User: The target is a DUF4440 domain-containing protein from Alphaproteobacteria: MDDDRVWSFEESLWTADAEHYRESIDDECLMVLPTPPFVMSGAQAIEAVASTPRWSSVELTERQVARPQEGLIVVAYRARAEKDGESYEAHCTSTYRWLAHEVWRVVQHQQTPPLTSTVG

The starting binder is a nanobody: EVQLVESGGGLVQPGGSLRLSCVGSGRIDLILSVGWYRQAPGQEPEFLARISNGGNTKYADSVKGRFTISRDLAKSTVYLQMDYLKPEDTAVYYCNARLAGFGQEAWGQGTQVTVSS

Where do they meet?

Advisor: The site combines a largely hydrophobic target patch, including Y21, M31, L33, M40, A45, A48 and V49, with the loop around P34, the aromatics W55 and Y88, and the charged K83, D84 and E86. The nanobody reaches it mainly through CDR1 and CDR3. Numbering is sequential along each chain, with no antibody scheme. All structures and outcomes here are computed, and none is confirmed by experiment.

User: Taking the start as the reference, do S33E and R50Q make a better binder?

Advisor: No, a far worse one is predicted. In the reference, CDR1's S33 hydrogen-bonds to target E86, which CDR2's R50 just grazes. The candidate has no reliable pose. Adding a negative charge and removing a positive one beside E86 plausibly causes repulsion.

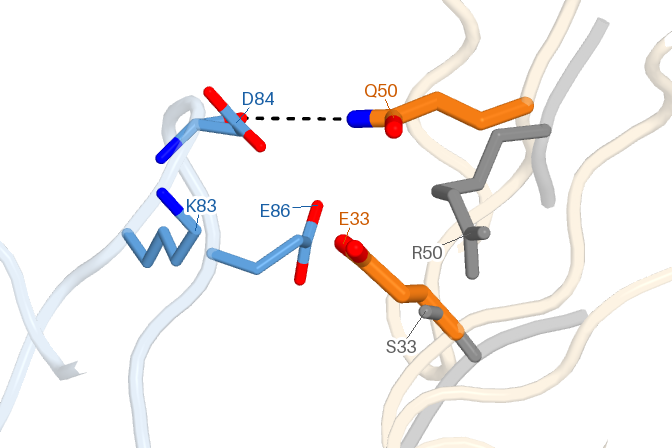
S33E and R50Q near target K83, D84 and E86, with old side chains gray, new ones orange and target residues blue. Each close-up shows one of several predicted models, with close polar atoms joined by dashes; the description keeps to bonds found in a majority of the models.

User: Do A100V and E105H bring stronger binding than the reference?

Advisor: No, predicted binding roughly matches it. In CDR3, V100 keeps alanine's contacts with target P34 and Y88 and adds T35, while H105 rests on target P53, which glutamate only brushed. Contacts with target P36 and F38 disappear, perhaps cancelling the gains. The start remains the reference.

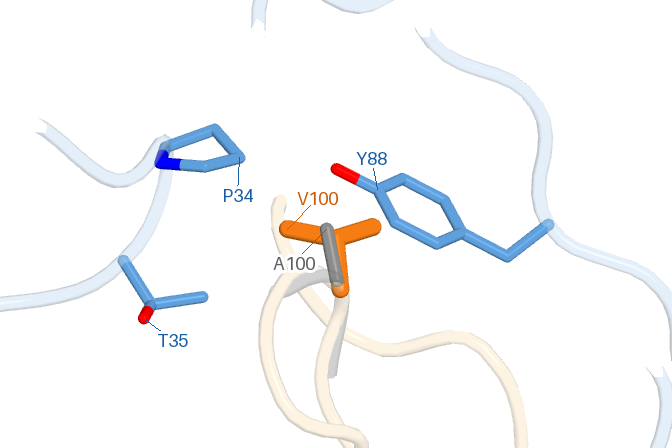
A100V with target P34, T35 and Y88.

User: What's the verdict on R27K and L32M?

Advisor: Favourable: modelled binding improves, and this candidate becomes the reference. Both mutations lie in CDR1. K27 lies against target F38, as arginine did. L32 touched only target Y88, whereas the longer, more flexible M32 also reaches W55 and E86. That suggests methionine fits better, though neither mutation is tested alone.

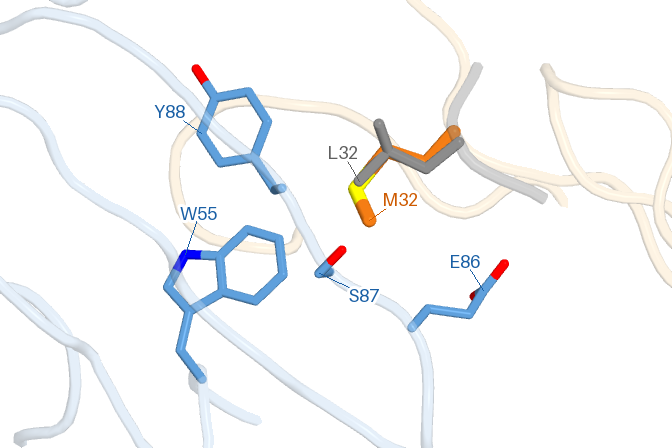
L32M with target W55, E86, S87 and Y88.

User: Which way do S33N and S52A shift affinity?

Advisor: Downward; predicted affinity drops. N33 preserves the hydrogen bond to target E86, while A52 in CDR2 loses serine's faint touch there. Despite some new contacts elsewhere, binder M32 leaves target W55 and binder G103 loses a backbone hydrogen bond to target K83. These indirect losses may explain the drop.

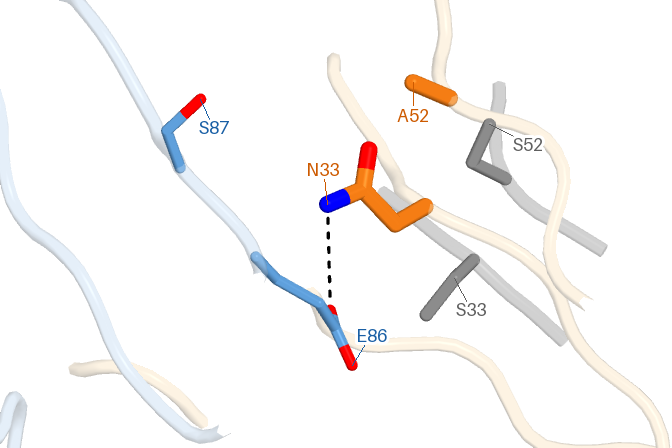
S33N and S52A beside target E86 and S87.

User: Do M32S and S52K make a weaker binder?

Advisor: Yes, much weaker in the prediction, with no dependable pose. Serine is probably too short to replace methionine against target W55, E86 and Y88. Lysine at 52 might be expected to suit nearby E86, but the pair fails regardless, and the blame cannot be divided.

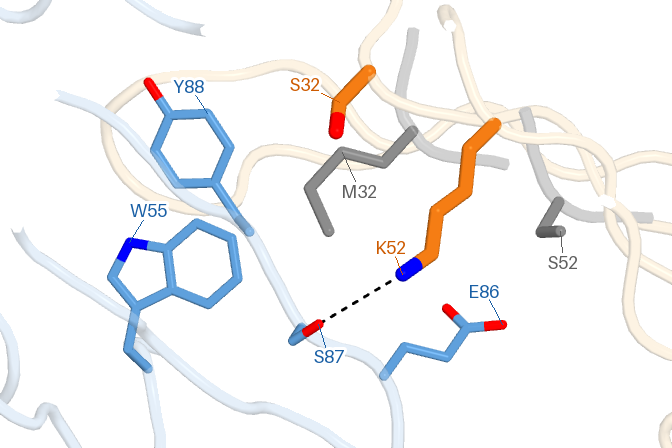
M32S and S52K with target W55, E86, S87 and Y88.

User: Do S52Q and L99F make a better binder?

Advisor: Yes, they are predicted to, and both carry forward into the new reference. Q52 settles against target E86, which the shorter serine hardly reached. In CDR3, F99 only skims target T35 and W55, like leucine before it, and binder K27 gains target P36. Glutamine's reach may help, but its share is unknown.

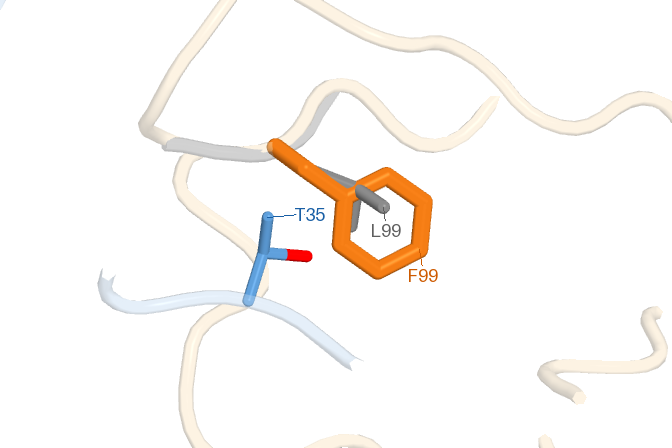
L99F beside target T35.

User: Do G101N and F102Y strengthen binding?

Advisor: No, computed binding weakens sharply, and no convincing pose emerges. In the reference, CDR3's G101 hydrogen-bonds through its backbone to target W55, and F102 fills the hydrophobic patch while its backbone bonds to target R54 and W55. Both mutations add bulk and polarity where the fit is probably tight.

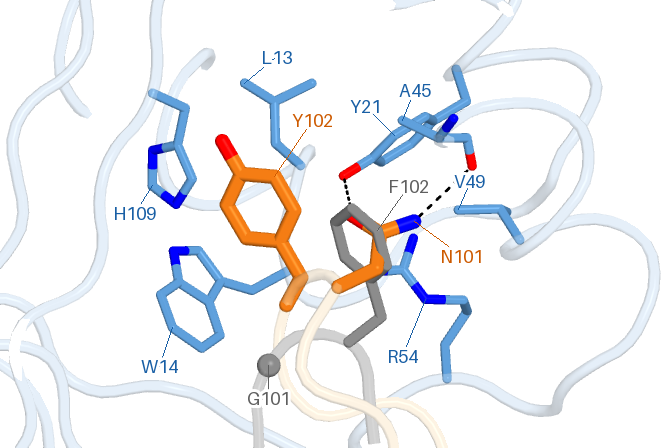
G101N and F102Y amid target residues including W14, Y21, A45, V49 and R54.

User: What's the verdict on F102R alone?

Advisor: Strongly unfavourable, with much weaker predicted binding and no trustworthy pose. Phenylalanine contacts target Y21, M31, L33, M40, A45, A48 and V49, and arginine would presumably bury a charge among them. This single mutation shows how heavily the modelled interface depends on F102.

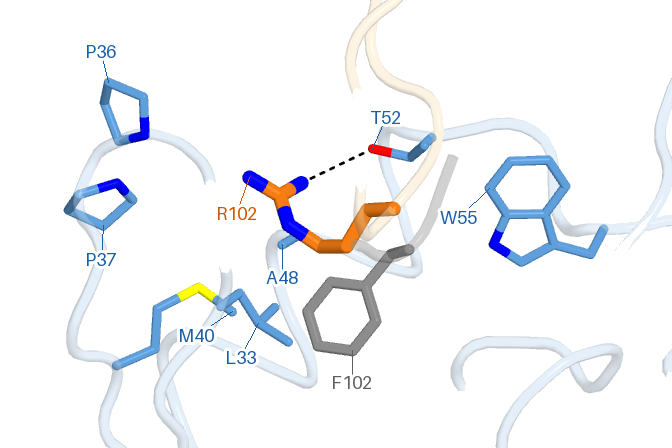
F102R with target residues including L33, M40, A48 and W55.

User: Predict how A100D and F102V shift affinity.

Advisor: Steeply downward; affinity likely drops, and the binder finds no settled pose. Aspartate puts a charge where alanine met target Y88. Valine is hydrophobic but probably too small to span the patch phenylalanine covers. Either could be responsible.

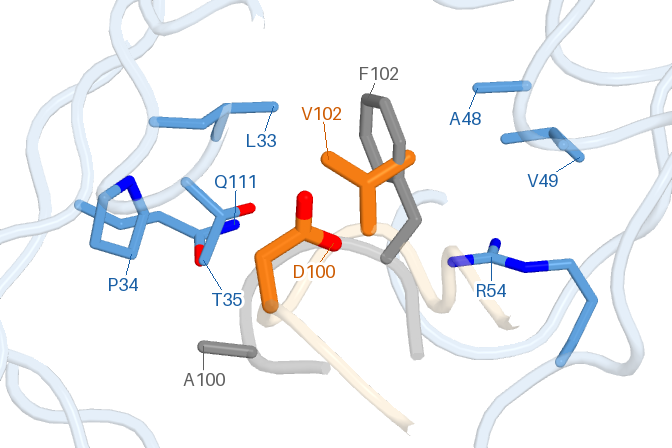
A100D and F102V with target residues including L33, P34, A48 and V49.

User: Do S33W and E105Q weaken the binder?

Advisor: Yes, predicted binding is far weaker. W33 leans on target E86 without serine's hydrogen bond, and Q105 gives up glutamate's salt bridge to target K83. Binder R50 and Q52 now bond to E86, but binder R98 and M32 lose their hold on it. The bulky indole may be disrupting this polar network.

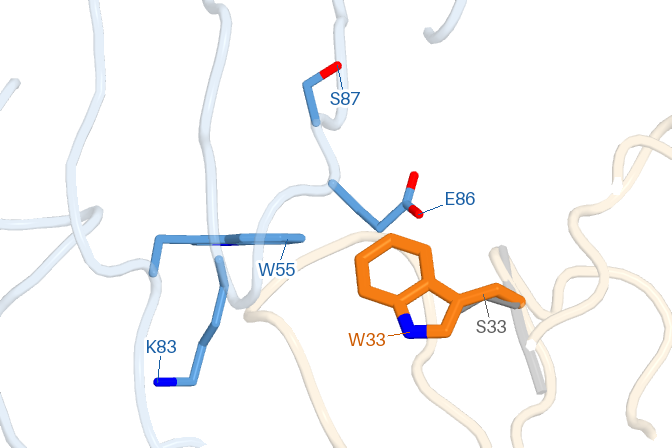
S33W with target W55, K83, E86 and S87.

User: Does I28T make a better binder?

Advisor: No, it is about the same in the prediction, so I28 stays. Neither side chain at this CDR1 position keeps steady contact with the target, which probably explains why the added polarity matters so little.

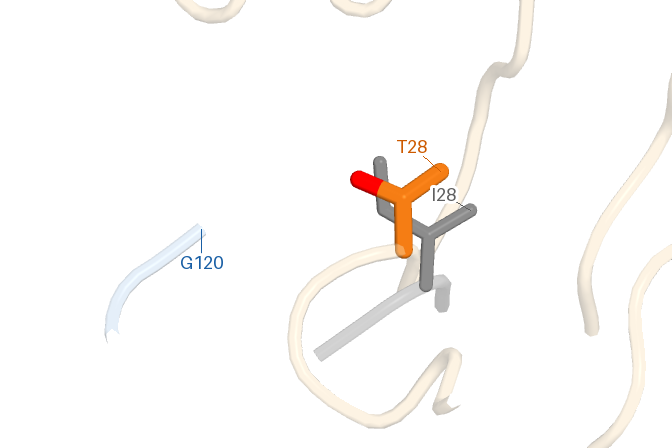
I28T with target G120.

User: Do L30S and R98Y give stronger binding than the reference?

Advisor: No, modelled binding weakens greatly. In CDR1, S30 trades leucine's packing on target P34 for a hydrogen bond to its backbone and contact with T35. In CDR3, Y98 hydrogen-bonds to target D84 and touches E86, but arginine formed salt bridges with both. Losing that charge pairing is a plausible cost, even with binder R50 now bridging to E86.

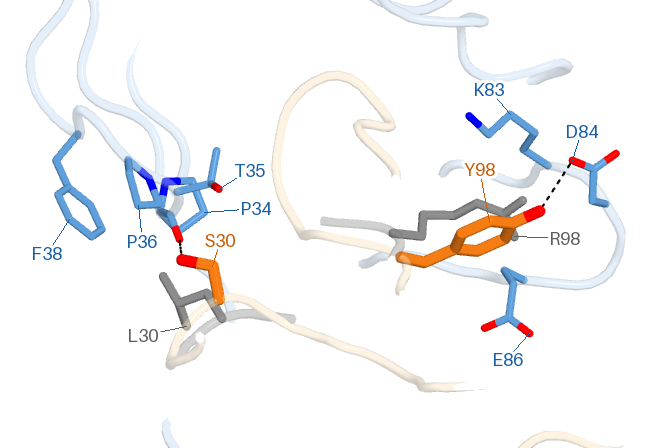
L30S and R98Y with target residues including P34, T35, D84 and E86.

User: What's the verdict on F102W and G103Y?

Advisor: Very unfavourable: predicted binding is far weaker, without a credible pose. Tryptophan may be too large for the space phenylalanine occupies. Tyrosine adds another big ring in CDR3, where G103's backbone bonded to target K83. Crowding is a reasonable guess at either position.

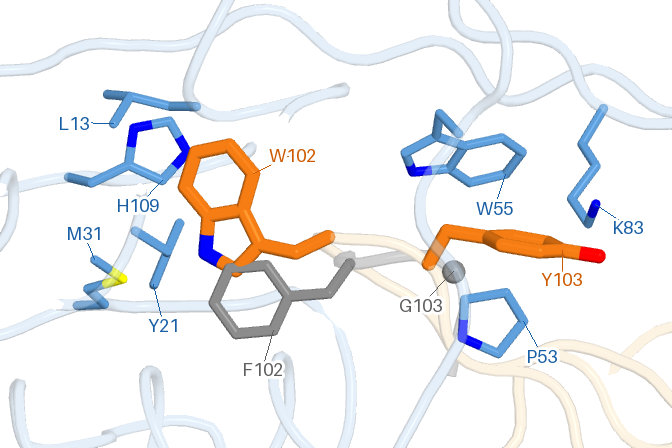
F102W and G103Y amid target residues including Y21, M31, W55 and K83.

User: In which direction do K27V and F102Y move affinity?

Advisor: Downward; expected affinity falls a long way. V27 keeps target P36 but loses F38. Y102 still sits in the hydrophobic patch, yet loses target M31 and the backbone bonds to R54 and W55. Its hydroxyl may shift the ring, consistent with the other F102Y candidate, although K27V could contribute.

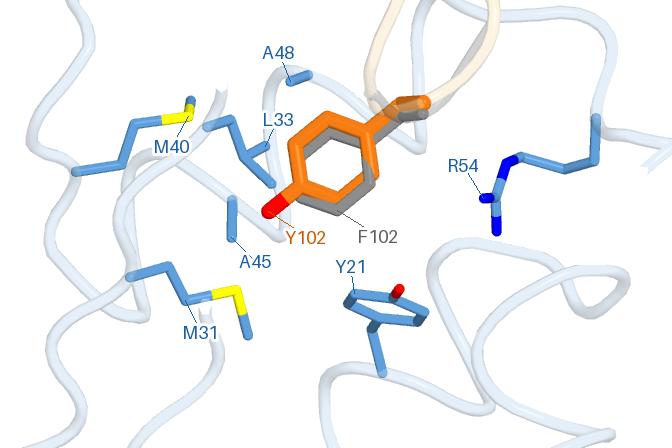
F102Y with target residues including Y21, M31, L33, M40 and R54.

User: Does A100P make a weaker binder?

Advisor: No, a stronger one is predicted, and it becomes the reference. Alanine here touched only target Y88. Proline keeps that contact, adds P34 and accepts a backbone hydrogen bond from T35. Since the valine candidate also touched these residues without a net gain, proline may help by holding CDR3 in a suitable shape.

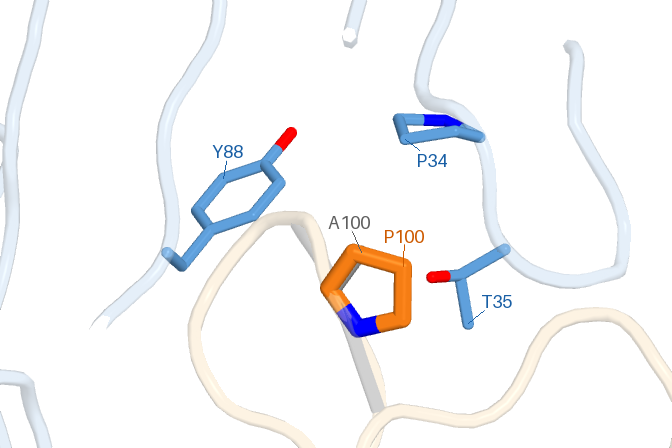
A100P with target P34, T35 and Y88.

User: Do R98E and P100G make a better binder?

Advisor: No, a much worse one by prediction. E98 faces target D84 and E86 with their own charge, replacing two salt bridges with likely repulsion. G100 retains only glancing contacts and probably loosens the loop, and binder F102 loses its backbone bond to target W55.

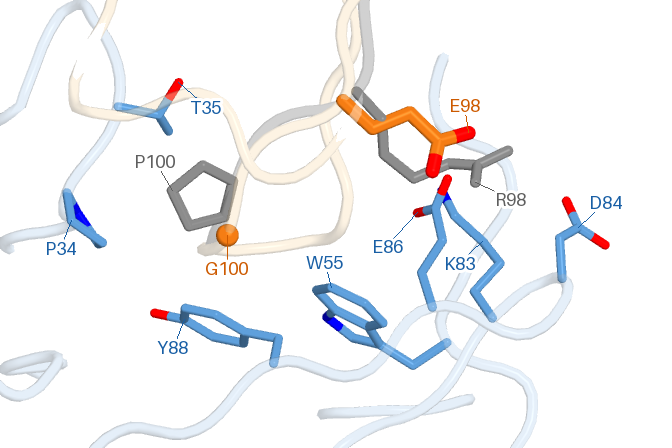
R98E and P100G with target residues including P34, T35, D84, E86 and Y88.

User: Does G101Y bring about stronger binding?

Advisor: No, predicted binding weakens greatly. Tyrosine keeps glycine's backbone bond to target W55, adds hydrogen bonds to P36 and Q111, and presses on L33, P34, T35 and M40. Meanwhile binder R98, F99 and P100 lose packing against target K83, T35 and P34, respectively. The ring may displace its neighbours, though the contacts alone do not explain so large a drop.

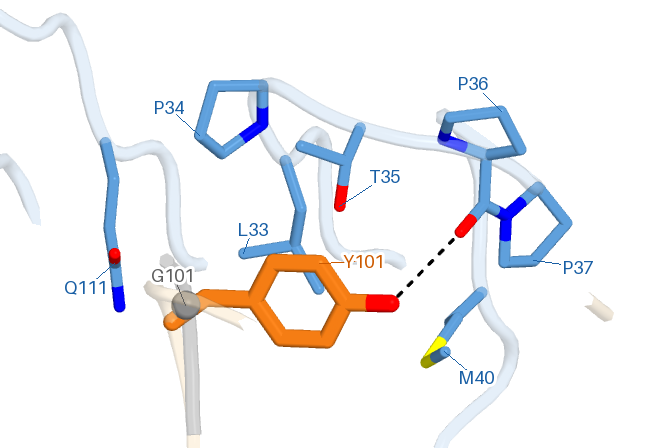
G101Y with target residues including L33, P34, T35, M40 and Q111.

User: Which design is best overall?

Advisor: The one carrying R27K, L32M, S52Q, L99F and A100P, which has a confidently modelled interface and is predicted to bind far better than the start: EVQLVESGGGLVQPGGSLRLSCVGSGKIDLIMSVGWYRQAPGQEPEFLARIQNGGNTKYADSVKGRFTISRDLAKSTVYLQMDYLKPEDTAVYYCNARFPGFGQEAWGQGTQVTVSS

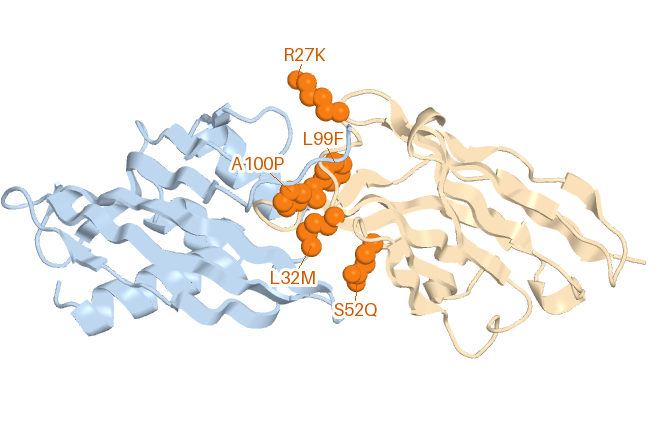
The final complex, with the target pale blue, the binder pale orange and side chains that differ from the start as orange spheres.

User: What does this target want from a binder?

Advisor: The predictions favour an interface carried by CDR3. They want phenylalanine at binder position 102 in the hydrophobic patch, flanked by glycines at 101 and 103 whose backbones bond to target W55 and K83. They favour proline at 100 against target P34 and Y88, and arginine at 98 to pair with target D84 and E86.

Around that core, they favour flexible, hydrophobic M32 against target W55 and Y88, with small, polar S33 and neutral Q52 at target E86. K27 and F99 accompany the gains, and the separate effects of these supporting residues remain uncertain.

They disfavour acidic side chains facing target D84 and E86, extra bulk at binder positions 33, 101 and 103, and every replacement tried for F102. Added contacts are no guarantee of better predicted binding, especially when they displace existing ones.